Designing a nanobody against the Acetobacter CI repressor

Target, the CI repressor from Acetobacter: MKTVHEIIAEMGGTRKAARLLSLPPSTVQSWKAKGRIPAERVLEIEAASGIDRACLRPDLFGDEQKVNEGIAA

Starting nanobody, numbered sequentially along the chain: EVQLVESGGGLVQAGGSLRLFCAASGFLIIEAWIAWLRQAPGKRREWVALILSDGGTNYADSVKDRFTISRDNAKNTVSLQMNSLKPEDTAIYFCARDYDDGGLLWGQGTQVTVSS

Computed backbone of the complex, before any changes:
């Protein structure tokens, strides 16, 4: 299991990751601060880095099963 | 408060079609991505389709060319048109989005049962 910090480090650090994705470095830093990669970026990051989508967001693409608080009837 | 509510599930013969709906409240669907996921009995939840805020779509290989995700901004809903249904499509279907500081927000789910 990889943290957002580890994912960004694997991409070569904040500035390199931002360059690969054509984003400002501050946007990538915000993901690190939140501890979560936006679902909208997962497929793009997978393509740019080779890191599997299931590793990037296991709650969406992986084996994890989670029930968020806003689901109950 | 932010909520998602799935509807449109039911029992259908193999080869048939169903249309599922995901109604959003507390946010505008036009500015959000939405995914459909499903969970069959005894199996892990798997993603099915997603629609990005810019309108881009992506599908799991198992449903590609059979399922279509679309957004209705006037009704603040996302729908999943499911054609050529197979028994393996039997599952509870959920819509989901990113929730502020953690995890995914899910609806209660809607059951789809495809008989052979």

Binding has not been measured; every structure and outcome here is a computed prediction.

1. The first design changes W to F at position 33 of the binder, in CDR1, where tryptophan rests against target A39, E40 and L60. Which is predicted to bind more strongly, this design or the parent sequence? The design appears stronger and becomes the parent sequence. F33 still meets target A39 and L60, and binder L50 now reaches target L43. The smaller ring probably fits this hydrophobic patch more comfortably.

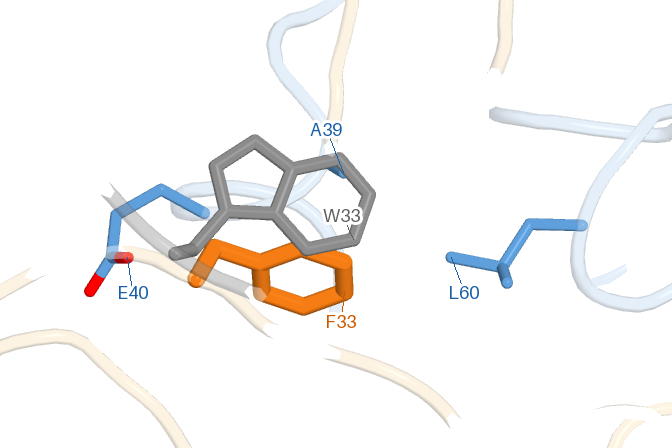
W to F at position 33, with the old side chain gray, the new one orange, and target A39, E40 and L60 blue. The close-ups each come from a single predicted structure, whose polar contacts are dashed; a bond that most other predictions lack is treated as absent in the text.

2. Next come A to W at position 35, L to R at 52, Y to E at 99 and G to Q at 102. Binder A35 grazes target L60, L52 in CDR2 touches target E40, Y99 in CDR3 hydrogen-bonds through its backbone to target R36, and G102 has no steady partner. Is predicted binding diminished? Yes, greatly, so the parent sequence stays. No reliable pose emerges; crowding by the tryptophan is one possible cause.

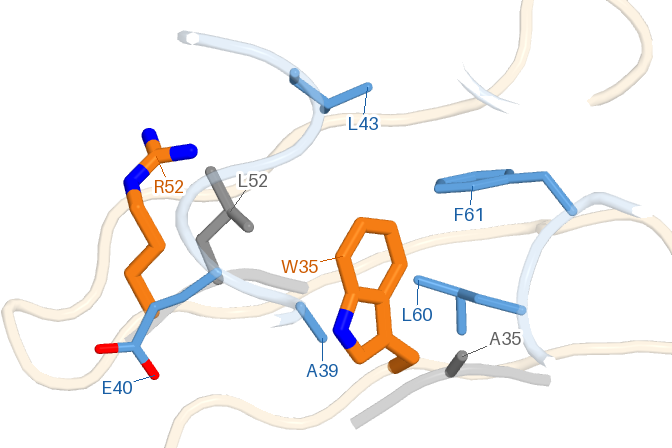
A to W at position 35 and L to R at 52, with target A39, E40, L43, L60 and F61.

3. Consider F to R at position 33, L to M at 52, G to L at 103 and L to A at 104. The old residues respectively meet target A39 and L60; E40; R36, R57 and D59 (lightly); and L60. Would adopting this design improve predicted binding? No, it is a major setback and is dropped. The binder cannot be placed with confidence, perhaps because target L60 loses hydrophobic cover.

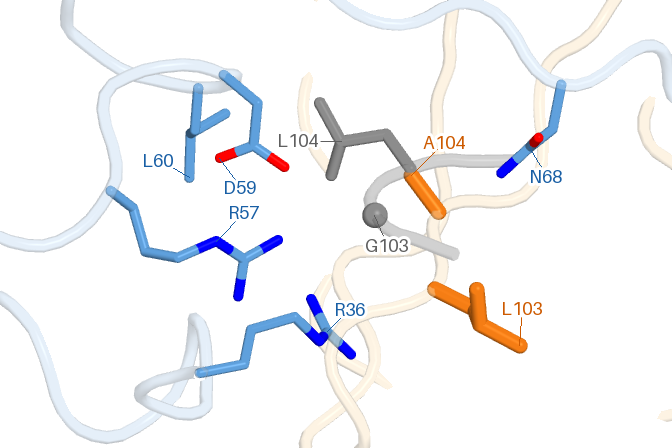
L to A at position 104 and G to L at 103, overlaid on the earlier pose near target R36, D59 and L60.

4. This design has L to V at position 50, N to D at 58, G to Y at 102 and G to I at 103. In CDR2, L50 touches target L43 and F61, while N58 meets target L43 and R53. In CDR3, G102 lacks a steady contact and G103 skims target R36, R57 and D59. True or false: predicted binding strengthens? True, and all four substitutions carry forward. V50 keeps target F61, and D58 forms a salt bridge with target R53. Y102 lies against target K34, R36 and P38, its backbone bonding to target R36 and R57, while I103 reaches target G70 and I71. Charge pairing and added packing may both contribute.

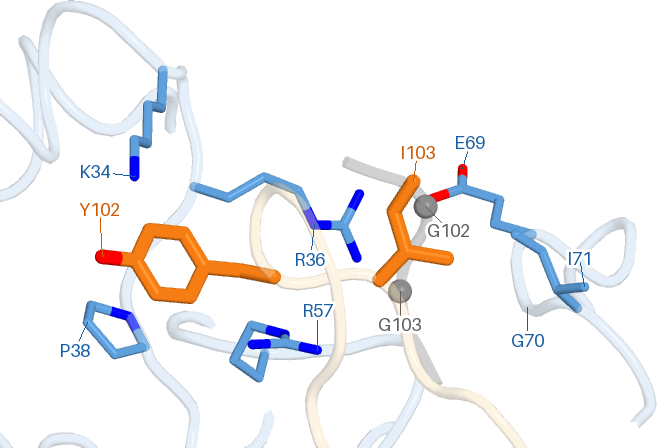
G to Y at position 102 and G to I at 103 near target K34, R36, P38, G70 and I71, with the old binder overlaid on the new pose.

5. Take F to V at position 33, L to F at 52, D to G at 101 and I to V at 103. The old residues respectively contact target A39, E40 and L60; E40; K34 and R36 (faintly); and G70 and I71. Should we expect a gain of binding? No, a large loss is predicted, and the parent sequence stands. The pose is uncertain, though valine may underfill the space of the F33 ring.

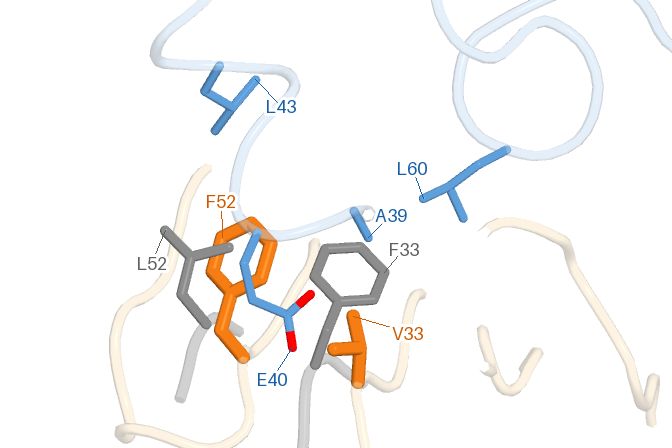
F to V at position 33 and L to F at 52, with target A39, E40, L43 and L60.

6. In CDR3, I to V at position 103 accompanies L to F at 105. I103 touches target G70 and I71, and L105 touches target I71 and A73. Does the design or the parent sequence bind more strongly in the prediction? Neither; they look equivalent, and the parent sequence is kept. Both positions lose that packing, while binder Y102 gains target W31 and I37. These contacts with the target's tail seem replaceable.

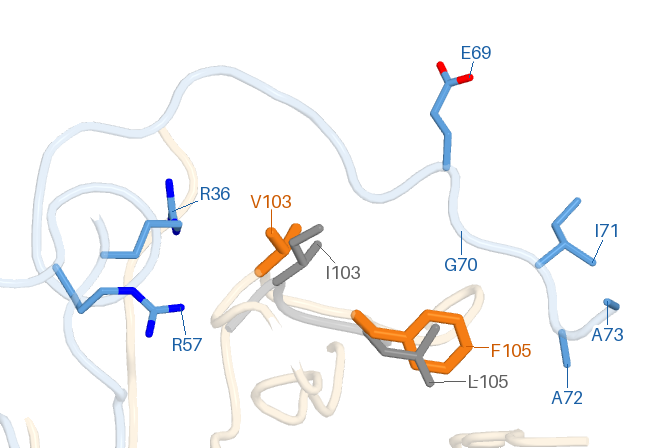
I to V at position 103 and L to F at 105, near target G70, I71 and A73.

7. Now try Y to L at position 102 and L to H at 104. Y102 covers target K34, R36 and P38; L104 sits against target D59 and L60 and shares a backbone hydrogen bond with target I71. Does modelled binding fall? Yes, steeply, and the design is discarded without a dependable pose. Polar histidine may suit target L60 poorly, but losing the tyrosine could also matter.

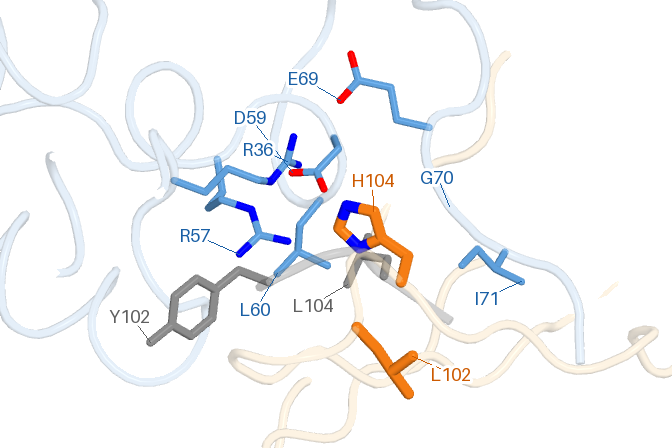
Y to L at position 102 and L to H at 104, overlaid on the earlier pose near target R36, D59 and L60.

8. A lone substitution, L to T at position 28, alters a CDR1 residue with no steady target contact. Would the swap improve predicted binding? No, it is a lateral change and is not retained. Threonine finds no partner either, which probably explains the indifference.

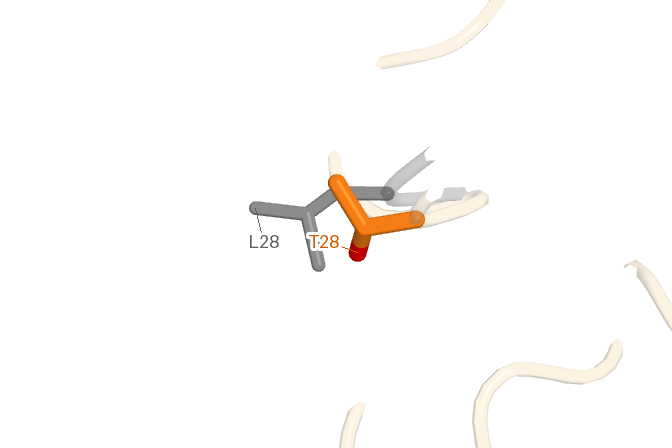
L to T at position 28, with no target residue close enough to draw.

9. This design combines S to F at position 53, D to S at 54, D to N at 98 and L to V at 105. Binder S53 hydrogen-bonds to target E40, with the like-charged D54 nearby. D98 bonds to the backbone of target A39 and pairs with target R57; L105 touches target I71 and A73. True or false: modelled binding improves? False; it weakens sharply, and nothing carries forward. F53 and S54 make backbone bonds to target E40, and V105 retains target I71. N98 loses the bond to target A39 and trades the salt bridge for a hydrogen bond, suggesting that the charge matters.

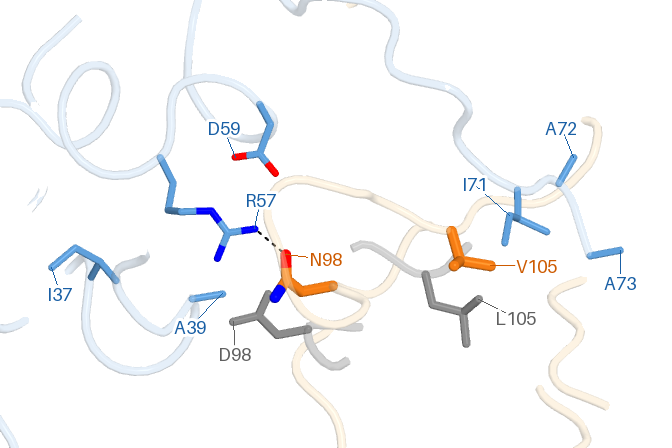
D to N at position 98 and L to V at 105, near target A39, R57, I71 and A73.

10. Here L to T at position 28 joins E to G at 31, F to L at 33 and Y to G at 102. Binder L28 and E31 lack steady contacts, F33 meets target A39, E40 and L60, and Y102 covers target K34, R36 and P38. Is this a predicted gain-of-binding design? No, it loses binding and is set aside. L33 keeps only target A39, and G102 only the backbone bonds to target R36 and R57. Lost aromatic packing is a likely cost.

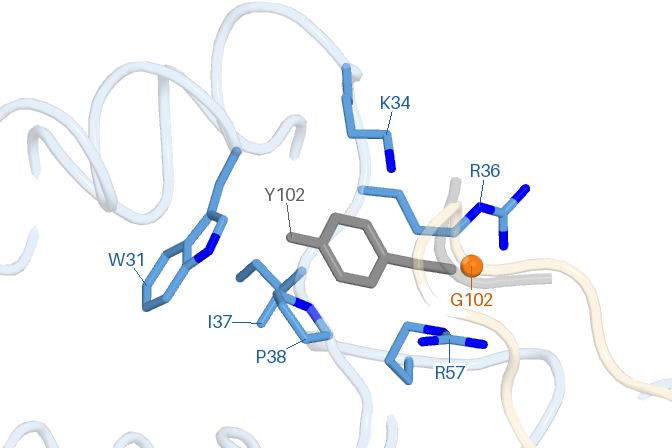
Y to G at position 102, with target W31, K34, R36, I37, P38 and R57.

11. E to G at position 31 and Y to G at 102 return, with D to T at 58 and I to T at 103. E31 is unengaged, Y102 covers target K34, R36 and P38, D58 pairs with target R53, and I103 touches target G70 and I71. Which ranks higher in predicted binding, design or parent sequence? The parent sequence, by far, so it stays. T58 touches target L43 without the salt bridge, G102 merely grazes the target, and binder positions 103 to 105 release the target's tail. These losses plausibly add up.

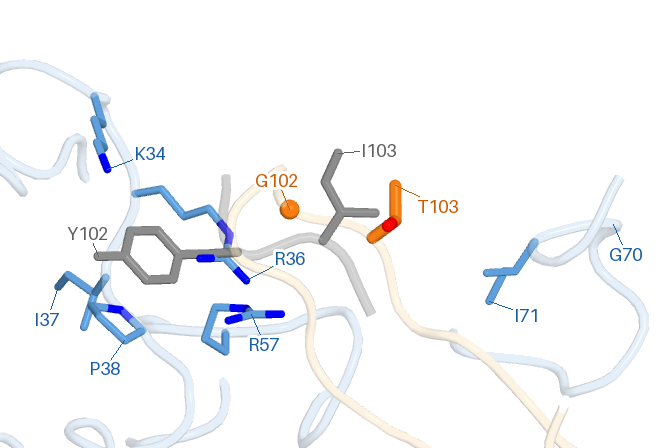
Y to G at position 102 and I to T at 103, near target K34, R36, P38, G70 and I71.

12. Consider F to Y at position 33, S to E at 53, D to S at 98 and L to F at 104. The old side chains respectively engage target A39, E40 and L60; E40; A39 and R57; and D59 and L60. Is computed binding reduced? Yes, severely, and the design is dropped. With no trustworthy pose, repulsion from target E40 and the missing aspartate are only candidate explanations.

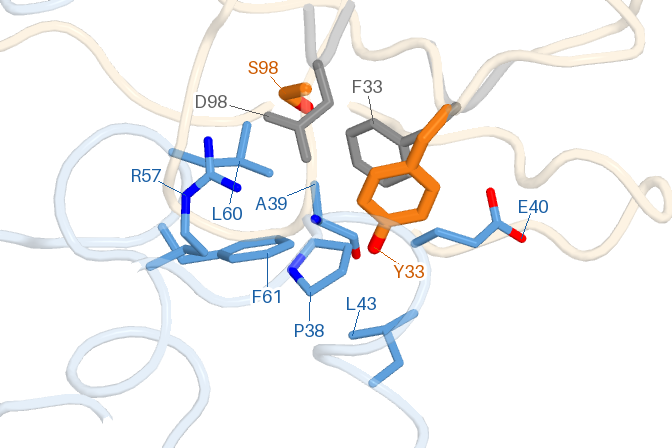
F to Y at position 33 and D to S at 98, overlaid on the earlier pose near target A39, E40, R57 and L60.

13. Take L to F at position 52, D to A at 98, Y to M at 102 and L to T at 104. The old side chains respectively meet target E40; A39 and R57; K34, R36 and P38; and D59 and L60. Would replacing the parent sequence help predicted binding? No, it would be a large setback, so the parent sequence remains. The binding arrangement is unresolved, but removing charge and packing together probably undermines CDR3.

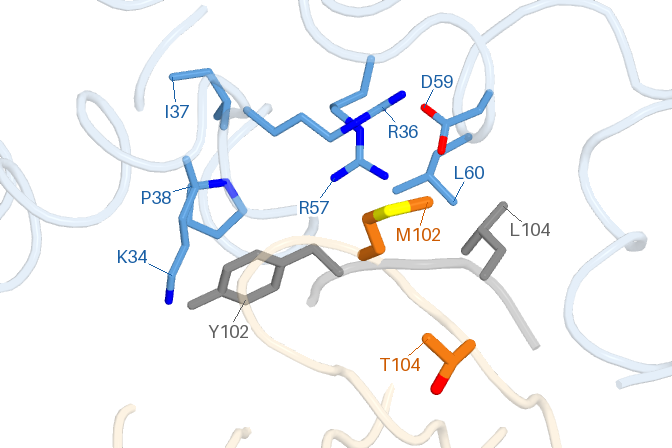
Y to M at position 102 and L to T at 104, near target K34, R36, P38, D59 and L60.

14. This design pairs S to G at position 53 with Y to D at 99. Binder S53 bonds to target E40 through both side chain and backbone, while Y99 has no steady contact. True or false: predicted binding strengthens? True, and this becomes the parent sequence. G53 keeps the backbone bond, and D99 has no steady partner. Nearby, binder D100 and D101 make backbone bonds to target K34 and R36 respectively, D101 forms a salt bridge with target K34, and D54 no longer sits so close to target E40. The benefit may come indirectly, through loop adjustments.

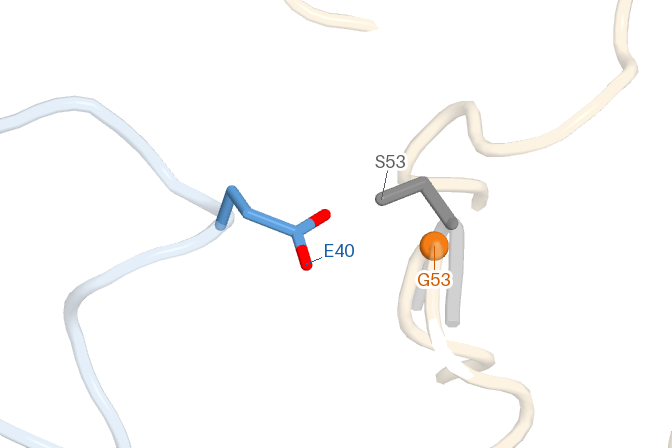
S to G at position 53, with target E40.

15. Now come F to R at position 33, D to Y at 98, D to E at 101 and I to D at 103. The old residues respectively engage target A39, E40 and L60; A39 and R57; K34 and R36; and R36. Should this count as a predicted gain of binding? No, it is a heavy loss and is not kept. No convincing pose results. Placing charge on the hydrophobic patch and removing the partner of target R57 are both plausible causes.

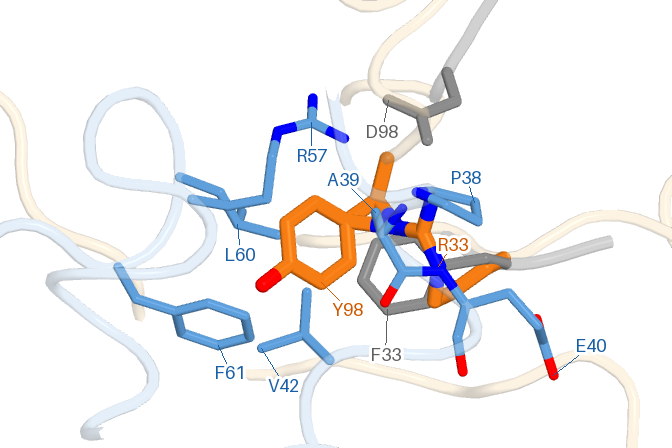
D to Y at position 98 and F to R at 33, overlaid on the earlier pose near target A39, E40, R57 and L60.

16. This design has I to R at position 30, E to S at 31, D to T at 54 and G to I at 56. Among these CDR1 and CDR2 residues, only D54 brushes the target, at E40. Which is expected to bind more strongly, design or parent sequence? The design appears stronger and is adopted. T54 still only brushes target E40, the others remain unengaged, and binder L52 regains its contact with target E40. Less negative charge near that glutamate may help, but the contacts do not clearly explain the gain.

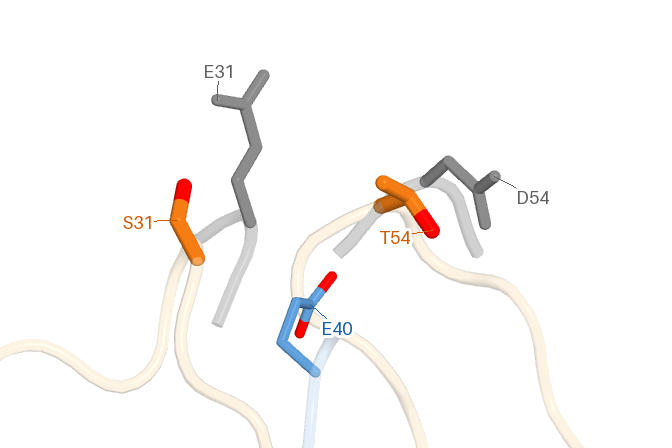
D to T at position 54 and E to S at 31, with target E40.

Design 16 is the best overall, with far stronger predicted binding than the start, and carries the substitutions of designs 1, 4, 14 and 16: EVQLVESGGGLVQAGGSLRLFCAASGFLIRSAFIAWLRQAPGKRREWVAVILGTGITDYADSVKDRFTISRDNAKNTVSLQMNSLKPEDTAIYFCARDDDDYILLWGQGTQVTVSS

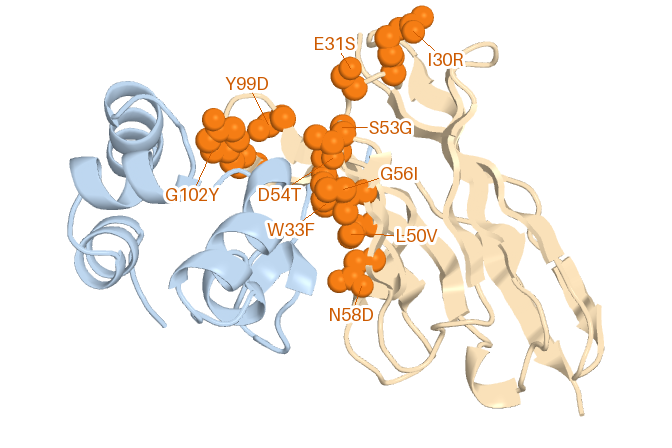
The final complex, with the target pale blue, the binder pale orange and side chains that differ from the start as orange spheres.

The predictions favor hydrophobic cover for target A39, L60 and F61, supplied by binder F33, V50 and L104 with framework L37 and W47. Phenylalanine over tryptophan at position 33 is the only gain traced to a single substitution. They also favor aspartates at binder positions 58, 98 and 101, facing target R53, R57 and K34 respectively, and an aromatic Y102 spread across target W31, K34 and R36 to P38. Target E40 is met by binder L52 and the backbone of G53, while positions 103 and 105 tolerate some hydrophobic exchange.

The predictions disfavor designs that put a charged or non-aromatic residue at binder position 33, remove D98 or Y102, or replace L104, and they hint that acidic side chains are best kept away from target E40. These warnings come from substitutions made in groups, so the cost of each alone remains an inference.